# Design review: an antibody Fv against a PIN family toxin

The antibody covered a surface made of helices, adjoining loops and part of a strand on the PIN family toxin component of a *Prosthecomicrobium hirschii* toxin-antitoxin system. All structures and binding changes described here were computed, and none was checked by experiment.

Target sequence: MIDPFLIDECLYPGLVGVANARGHHATHVVHRGLQGRRDEHLMPFILQGNFIFVTSNTRDFLRLYAREAIHPGLILFLPGNLDRDLQAEFFAIALDTVEAMDDLINKVVEVRSDRSVTIRTLSKG

Starting Fv: VH: QVQLQQSGAELVKPGASVKLSCTPSGFPSTSRLIQWVKQRPEQGLEWIGRILIRNGITKYDPKFQGKATITADTSSNTAYLQLSSLTSEDTAVYYCASPNPGVGYSSGLHYWGQGTTVTVSS VL: DIEMTQSPSSLGVSVGEKVTMSCKSSQNLLNKYNGKNLLAWYQQKPGQSPKLLIYWASTRESGVPDRFTGTGSGTDFTLTISSVKAEDLAVYYCQQSYSKILTFGAGTKLELK

This is the structural model for those sequences.
């Protein structure tokens, strides 16, 4: 069973339905009443809830996750201005990858504009 | 048309290795989850493991670890099953199979290759 | 690992008969987030590759005749053929995909008399 997903404010809330249809638990920052929070203030919630976080805010979250010794995983859509349909496509690509992995502990899954996927380890050492 | 094309039959000696291939064609997606299934003569189906071709990510049934090595070549969109240290127990038909894209791996194996017969002669 | 137990191991029937066969899993196969039981049924005719009949316990794959029906939930599943045809001679396998390690049942062989 894959850890729950938390979808960032910058992404379409309908992505929750994409995850649920594939048998995964998901929620959205707005649905949890976390809208407008600074990125660093989301980290305790993410870590305590064991969420795999999904965002297009690459630079800020890479920096925050690099400070963590252990984290549940991070999914990045590298293009920053995806419309709703493209977000669903990119999330489906990410889910195909995540479903094939044992877990996402200390991993970052990056979906690129050419639909290629990079998986790398990122943690505080 | 959607196909999983497998390599031809193999006649091999005990102790040798063999490498089988499975090439998807006619699929709209380049990301394929390829599963390998063994069937000994007059026996049931045994799942060996799988690979996501896009990334090379594998998972094996523990009883095949050390026997089977699953790899992929993204440029040719081909998955491979290598069997090492062959014995008579490895004589079987080997299938590749794949779930329907977009519904996840939990929906069953919608597409099957024609099977590759491996015969380990004593 | 999740064990899959099929019964009977073989079954003799006449054309037109209703047939049922059982598949039991050692663990609950229900995914609570999508409401699907992660159980599939396959048909394998002699000399052929397996063919998917039913997925998610009760969803018929495209092109499968409506005489094939999957039912059950949790740990207990049934495949029913409402009126057997001669072409249904095959071994039928169930398979769970709840675990990342997939497992098949041993099969039920359907023989026509």
């Amino acid at each position: 069973m894959i850890d729950p997903f938390l979808i960032d404010e910058c992404l379409y809330p309908g992505l929750v339905g994409v995850a649920n249809a594939r048998g995964h638990h998901a929620t959205h920052v707005v649905h949890r009443g976390l809208q407008g929070r600074r990125d660093e203030h989301l980290m305790p919630f993410i870590l305590q809830g064991n969420f795999i976080f999904v965002t297009s805010n690459t630079r800020d979250f890479l920096r925050l996750y690099a400070r963590e010794a252990i984290h549940p995983g991070l999914i990045l859509f590298l293009p920053g201005n995806l419309d709703r349909d493209l977000q669903a496509e990119f999330f489906a690509i990410a889910l195909d990858t995540v479903e094939a992995m044992d877990d996402l502990i200390n991993k970052v899954v990056e979906v690129r504009s050419d639909r290629s996927v990079t998986i790398r380890t990122l943690s505080k050492g | 048309q959607v196909q999983l094309q497998q390599s031809g039959a193999e006649l091999v000696k005990p102790g040798a290795s063999v490498k089988l291939s499975c090439t998807p064609s006619g699929f709209p997606s380049t990301s394929r989850l390829i599963q390998w299934v063994k069937q000994r003569p007059e026996q049931g189906l045994e799942w060996i493991g799988r690979i996501l071709i896009r990334n090379g990510i594998t998972k094996y049934d523990p009883k095949f670890q050390g026997k089977a090595t699953i790899t992929a070549d993204t440029s040719s969109n081909t998955a491979y099953l290598q069997l090492s240290s062959l014995t008579s127990e490895d004589t079987a038909v080997y299938y590749c199979a794949s779930p329907n894209p977009g519904v996840g791996y939990s929906s069953g194996l919608h597409y099957w290759g024609q099977g590759t017969t491996v015969t380990v002669s004593s | 690992d999740i064990e899959m137990t099929q019964s009977p191991s073989s079954l003799g029937v006449s054309v037109g008969e209703k047939v049922t066969m059982s598949c039991k899993s050692s663990q609950n196969l229900l995914n609570k987030y999508n409401g699907k039981n992660l159980l599939a049924w396959y048909q394998q005719k002699p000399g052929q590759s397996p063919k998917l009949l039913i997925y998610w316990a009760s969803t018929r794959e495209s092109g499968v005749p409506d005489r094939f029906t999957g039912t059950g939930s949790g740990t207990d599943f049934t495949l029913t053929i409402s009126s057997v045809k001669a072409e249904d001679l095959a071994v039928y396998y169930c398979q769970q995909s709840y675990s990342k390690i997939l497992t098949f049942g041993a099969g039920t062989k359907l023989e026509l008399k």

Residues are numbered sequentially along each chain, without a standard antibody scheme.

In the starting model, CDR-H2 held one side of the site. Heavy-chain Arg50, Leu52 and Ile57 gathered around target Ala100, heavy-chain Asn55 hydrogen-bonded to target Thr97, and heavy-chain Lys59 formed a salt bridge with target Asp102. On the other side, CDR-L1 lay against the target loop from Gly23 to His25. Each mutant was built on, and compared with, the best design so far, called the incumbent.

## Light-chain N34T

In silico, light-chain N34T raised affinity for the target, and this mutant became the incumbent. In CDR-L1, the asparagine had rested on target Gly23, whereas threonine lay against target His24 and His25. Its short, branched side chain may have fitted that stretch better.

The wider interface shifted too. Light-chain Asn31 and Tyr33 left target Gly23, while heavy-chain Leu52 reached target Asp96, and heavy-chain Pro101 and Tyr105 gained hydrogen bonds to target Arg22 and Met1, respectively.

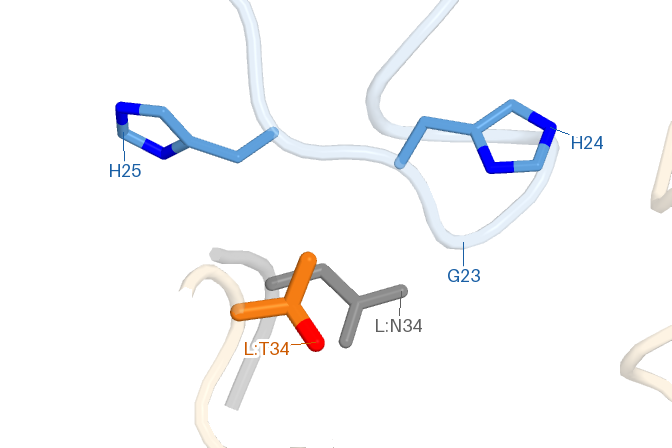
Light-chain N34T beside target Gly23, His24 and His25, with the old binder overlaid on the new pose, the old side chain gray, the new one orange and target residues blue. Throughout, dashed lines are the polar contacts of just the one model drawn; only those that persist from model to model count as bonds in the text.

## Light-chain L38Y

Light-chain L38Y was predicted to weaken binding, so the incumbent stayed. The CDR-L1 leucine had only grazed target Met1, and the longer tyrosine reached the backbone of target Gly23 with a hydrogen bond. However, heavy-chain Tyr105 lost its hydrogen bond to target Met1 and its packing against Ile2. In this setting, the new bond apparently did not repay the disturbance at the target's N-terminus.

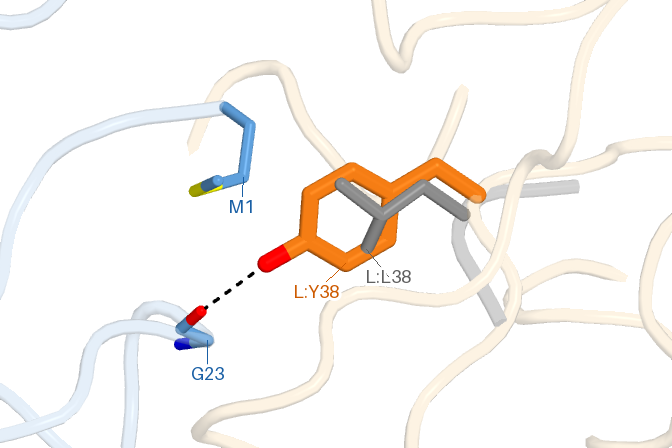
Light-chain L38Y with target Met1 and Gly23.

## Heavy-chain V103L

The swap was heavy-chain V103L, and the modelled hold on the target was tighter. It was carried forward. Both valine and leucine at this CDR-H3 position only brushed target Ala21, Arg22 and Gly23, and light-chain Tyr33 lost a backbone hydrogen bond to target His25. The contacts did not explain the gain.

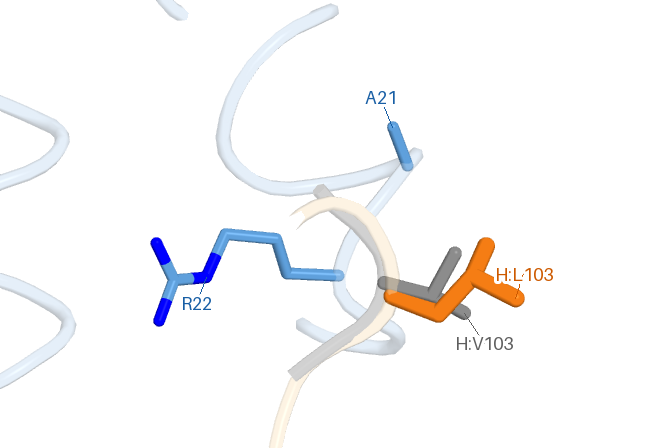
Heavy-chain V103L near target Ala21 and Arg22.

## Heavy-chain S106F with light-chain N31A and L38Y

Following heavy-chain S106F and light-chain N31A and L38Y, the complex was computed to be more stable, and all three swaps entered the incumbent. In CDR-H3, serine had scarcely reached target Arg22, but phenylalanine settled against target Met1, Ile2 and His24, a largely nonpolar patch suited to a ring. Light-chain Ala31 kept the asparagine's contact with target Met1, and light-chain Tyr38 again bonded to the target's Gly23 backbone.

Light-chain Tyr33, Lys36 and Trp56 gained packing against target Asp3, Gly23 and Arg22, respectively. Heavy-chain Arg50 let go of target Ala100, and heavy-chain Tyr105 lost its bond to target Met1. No single swap could be credited, but L38Y, unfavorable alone on an earlier incumbent, was evidently tolerable in this company.

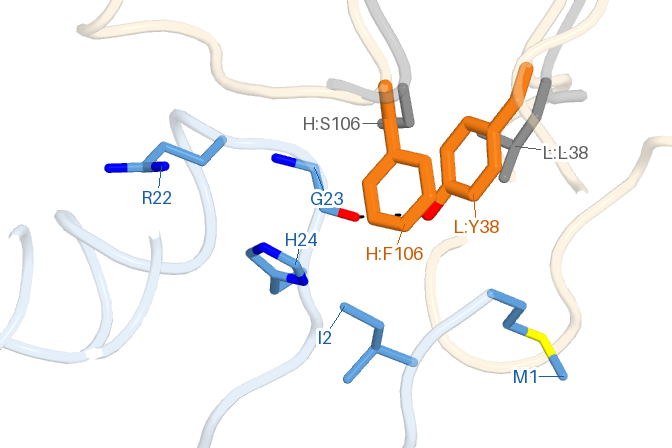
Heavy-chain S106F and light-chain L38Y with target Met1, Ile2, Arg22, Gly23 and His24.

## Heavy-chain P101S

Against the incumbent, heavy-chain P101S likely tied on predicted binding, and it was not kept. Proline had sat at the fringe of target Arg22, and serine hydrogen-bonded to that residue through its own backbone. Proline made such a bond in other models, suggesting that this CDR-H3 contact depended little on which of the two was present.

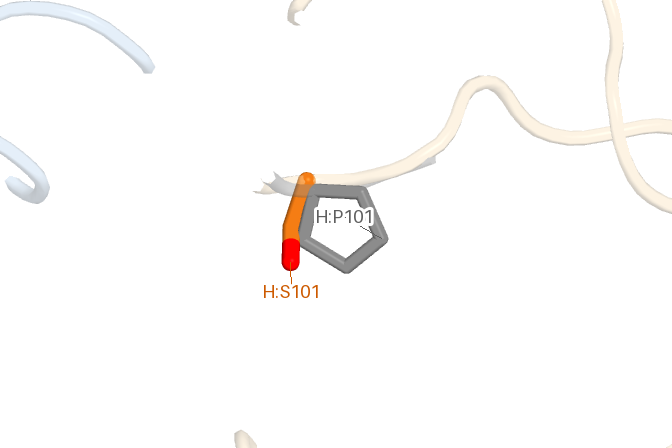
Heavy-chain P101S, with no target residue near enough to be drawn.

## Heavy-chain R54V

In silico, heavy-chain R54V lowered affinity for the target, and arginine was retained. From CDR-H2, it had stretched along target Ile93 and hydrogen-bonded to the backbone of target Arg115. Valine made only marginal contact with the latter. It probably lacked the reach for the packing, and its side chain could donate no hydrogen bond.

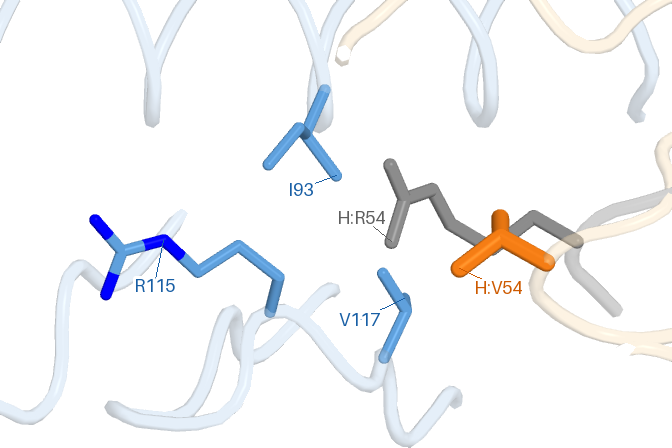
Heavy-chain R54V with target Ile93, Arg115 and Val117.

## Heavy-chain F106Q with light-chain Y98F

Together, heavy-chain F106Q and light-chain Y98F were predicted to weaken binding greatly, and both were dropped. Glutamine gave up the ring's packing against target Met1, Ile2 and His24, merely skimming the histidine. In CDR-L3, Tyr98 had lain against target Met1 and shared a backbone-to-backbone hydrogen bond with it, while phenylalanine held no steady contact.

Light-chain Tyr33 also left target Met1 and Asp3, and heavy-chain Tyr105 lost its bond to target Glu99, although heavy-chain Arg50 regained target Ala100. Loosening around the target's N-terminus was a plausible cause, but the two swaps' shares could not be separated.

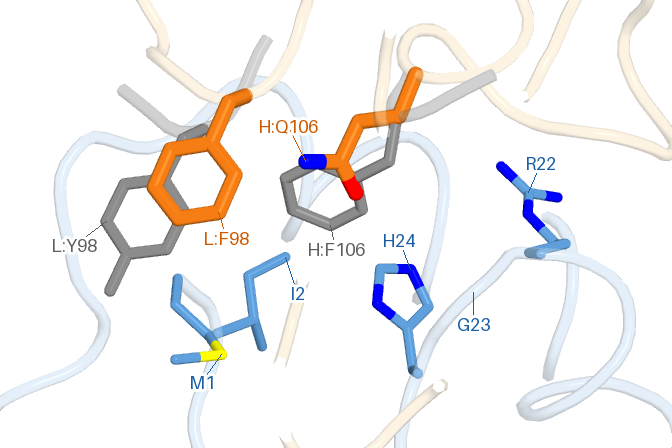
Heavy-chain F106Q and light-chain Y98F with target Met1, Ile2, Arg22, Gly23 and His24.

## Heavy-chain L33Q and G102L with light-chain A31L

The swaps were heavy-chain L33Q and G102L with light-chain A31L, and the predicted hold was far looser. None was kept. Both heavy-chain positions remained peripheral: residue 33 in CDR-H1 went from grazing target Ala100 to grazing Asp96 and Glu99, and residue 102 in CDR-H3 stayed near target Ala21 and Arg22.

Light-chain Leu31 still touched target Met1, but light-chain Tyr33 lost target Met1, Asp3 and Pro4. The larger residue may have crowded its neighbor, though either heavy-chain swap could also have contributed.

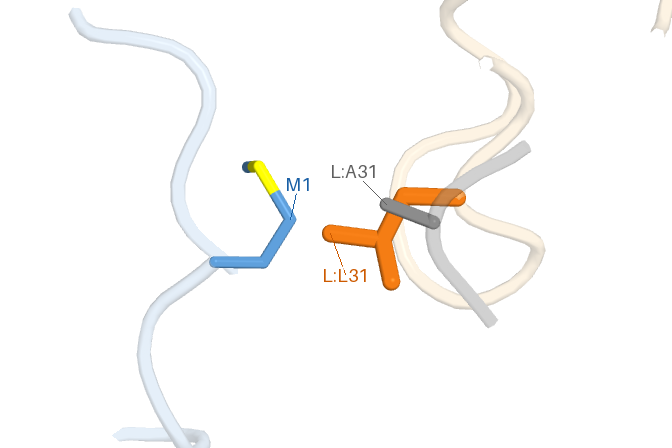
Light-chain A31L beside target Met1.

## Light-chain Y33R

Following light-chain Y33R, the modelled complex was less stable, and the incumbent stood. The CDR-L1 tyrosine had spanned target Met1, Asp3, Pro4 and His25, with its backbone bonded to the histidine. Arginine kept only the packing against target Pro4 and His25. Light-chain Ala31 and Tyr98 also lost interactions with target Met1. A broad ring seemed to suit this surface better than a flexible cation, even with an aspartate nearby.

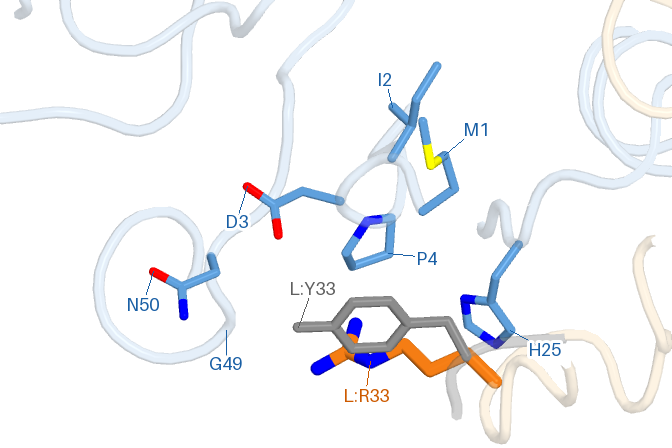
Light-chain Y33R with target Met1 through Pro4, His25, Gly49 and Asn50.

## Heavy-chain F106D

Against the incumbent, heavy-chain F106D likely lost by a wide margin on predicted binding, and it was discarded. The mutant could not be placed reliably on the target, so its contacts were unknown. Replacing the ring that had covered target Met1, Ile2 and His24 with a small carboxylate would be expected to sacrifice packing and make burial costly.

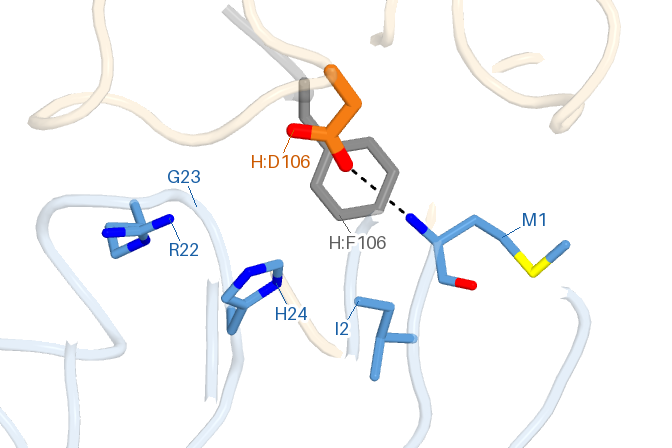
Heavy-chain F106D with target Met1, Ile2, Arg22, Gly23 and His24.

## Light-chain A31F

In silico, light-chain A31F sharply lowered affinity, so alanine stayed. Phenylalanine still met target Met1, but light-chain Tyr33 lost target Met1 and Asp3, and light-chain Lys100 lost its bond to the target's Glu99 backbone. New contacts from heavy-chain Arg50 and Phe106 to target Ala100 and Glu99 apparently did not compensate. This single swap echoed the mutant containing A31L, strengthening the inference that bulk here displaced the neighboring tyrosine.

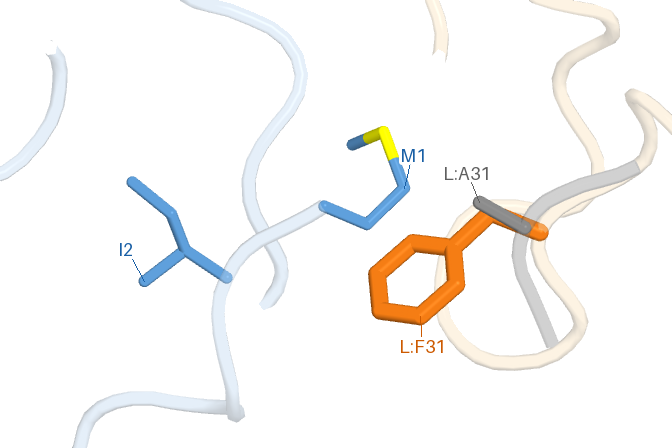
Light-chain A31F beside target Met1 and Ile2.

## Light-chain T34H

Light-chain T34H weakened computed binding and was not adopted. Threonine had lain against target His24 and His25. The new histidine instead covered target Asn20, Gly23 and His24 and bonded to the backbone of that asparagine. Meanwhile, light-chain Lys36 lost target Gly23, and light-chain Lys100 lost its bond to target Val98. The larger side chain may have made its contacts at other residues' expense.

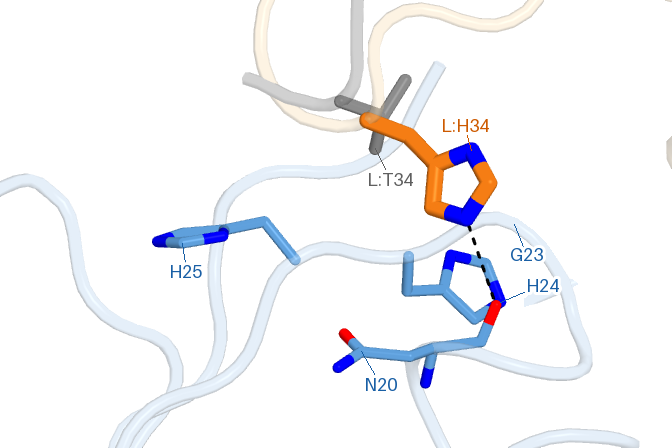
Light-chain T34H with target Asn20, Gly23, His24 and His25.

## Heavy-chain L103I

The swap was heavy-chain L103I, and the expected hold on the target was far looser. Leucine was retained. Both isomers only skirted target Ala21 and Arg22, with isoleucine also brushing Gly23, and heavy-chain Arg50 regained target Ala100. These contacts did not account for the loss. Since valine and isoleucine both branch next to the backbone, CDR-H3 may have preferred a shape that leucine allowed more easily.

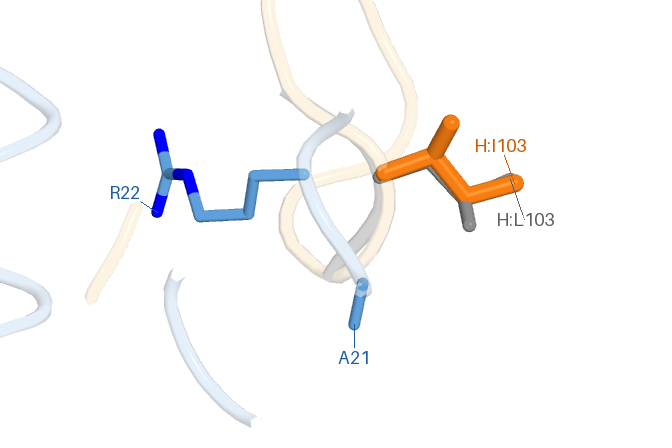
Heavy-chain L103I near target Ala21 and Arg22.

## Heavy-chain F106Y with light-chain T34S

Following heavy-chain F106Y and light-chain T34S, the complex was predicted to be more stable, and this mutant became the incumbent. Tyrosine preserved the aromatic packing against target Met1, Ile2 and His24. Serine stayed against target His24, gave up His25 and gained a hydrogen bond to the Gly23 backbone. Light-chain Tyr33 lost its packing against target His25, and light-chain Lys100 its bond to target Val98. Keeping the ring while adding a backbone bond may have helped, but neither swap was tested alone.

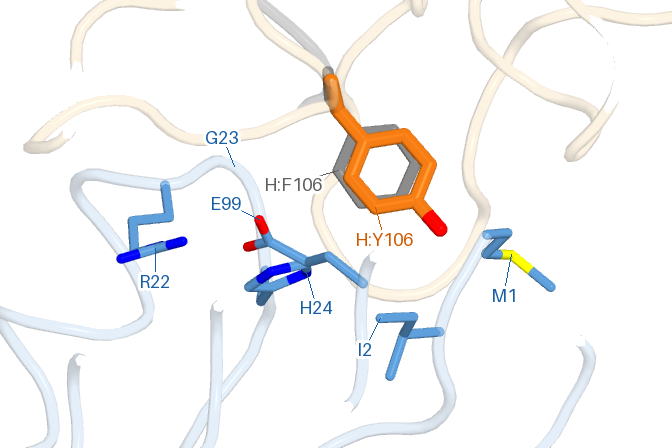
Heavy-chain F106Y with target Met1, Ile2, Arg22, Gly23, His24 and Glu99.

## Heavy-chain V103L and S106Y with light-chain N31A, N34S and L38Y

The best design overall carried these five differences from the start. It was predicted to bind far better than the starting Fv, and its interface was modelled with confidence.

Final Fv: VH: QVQLQQSGAELVKPGASVKLSCTPSGFPSTSRLIQWVKQRPEQGLEWIGRILIRNGITKYDPKFQGKATITADTSSNTAYLQLSSLTSEDTAVYYCASPNPGLGYYSGLHYWGQGTTVTVSS VL: DIEMTQSPSSLGVSVGEKVTMSCKSSQNLLAKYSGKNYLAWYQQKPGQSPKLLIYWASTRESGVPDRFTGTGSGTDFTLTISSVKAEDLAVYYCQQSYSKILTFGAGTKLELK

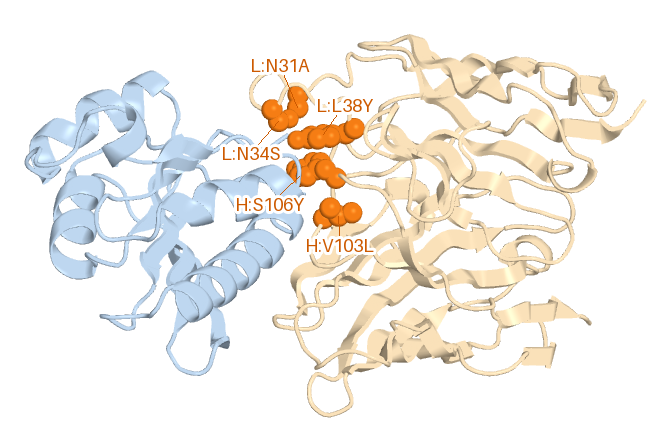
The whole final complex, with the target pale blue, the binder pale orange and side chains that differ from the start as orange spheres.

## What the target wants from a binder

The predictions favored aromatic packing around the target's N-terminus and His24. Heavy-chain position 106 did best with phenylalanine or tyrosine, and light-chain Tyr33, Tyr38 and Tyr98 completed the group around target Met1. Small residues suited the spaces beside them: alanine at light-chain 31, and serine or threonine at light-chain 34. Light-chain Ser34 and Tyr38 supplied hydrogen bonds to the target's Gly23 backbone.

Across the site, the models favored the long reach of heavy-chain Arg54 toward target Ile93 and Arg115. Heavy-chain Leu52, Asn55, Ile57, Lys59 and Tyr105, with light-chain Lys100, held the target stretch from Asp96 to Asp102, though none was varied. Heavy-chain 103 preferred leucine to valine or isoleucine despite making little contact.

The predictions disfavored aspartate at heavy-chain 106, bulk at light-chain 31 or 34, and swaps that drew light-chain Tyr33 off target Met1 and Asp3. Restoring the contact between heavy-chain Arg50 and target Ala100 never rescued a mutant. The favored designs kept the target's N-terminus enclosed by rings, with neighbors small enough to leave those rings in place.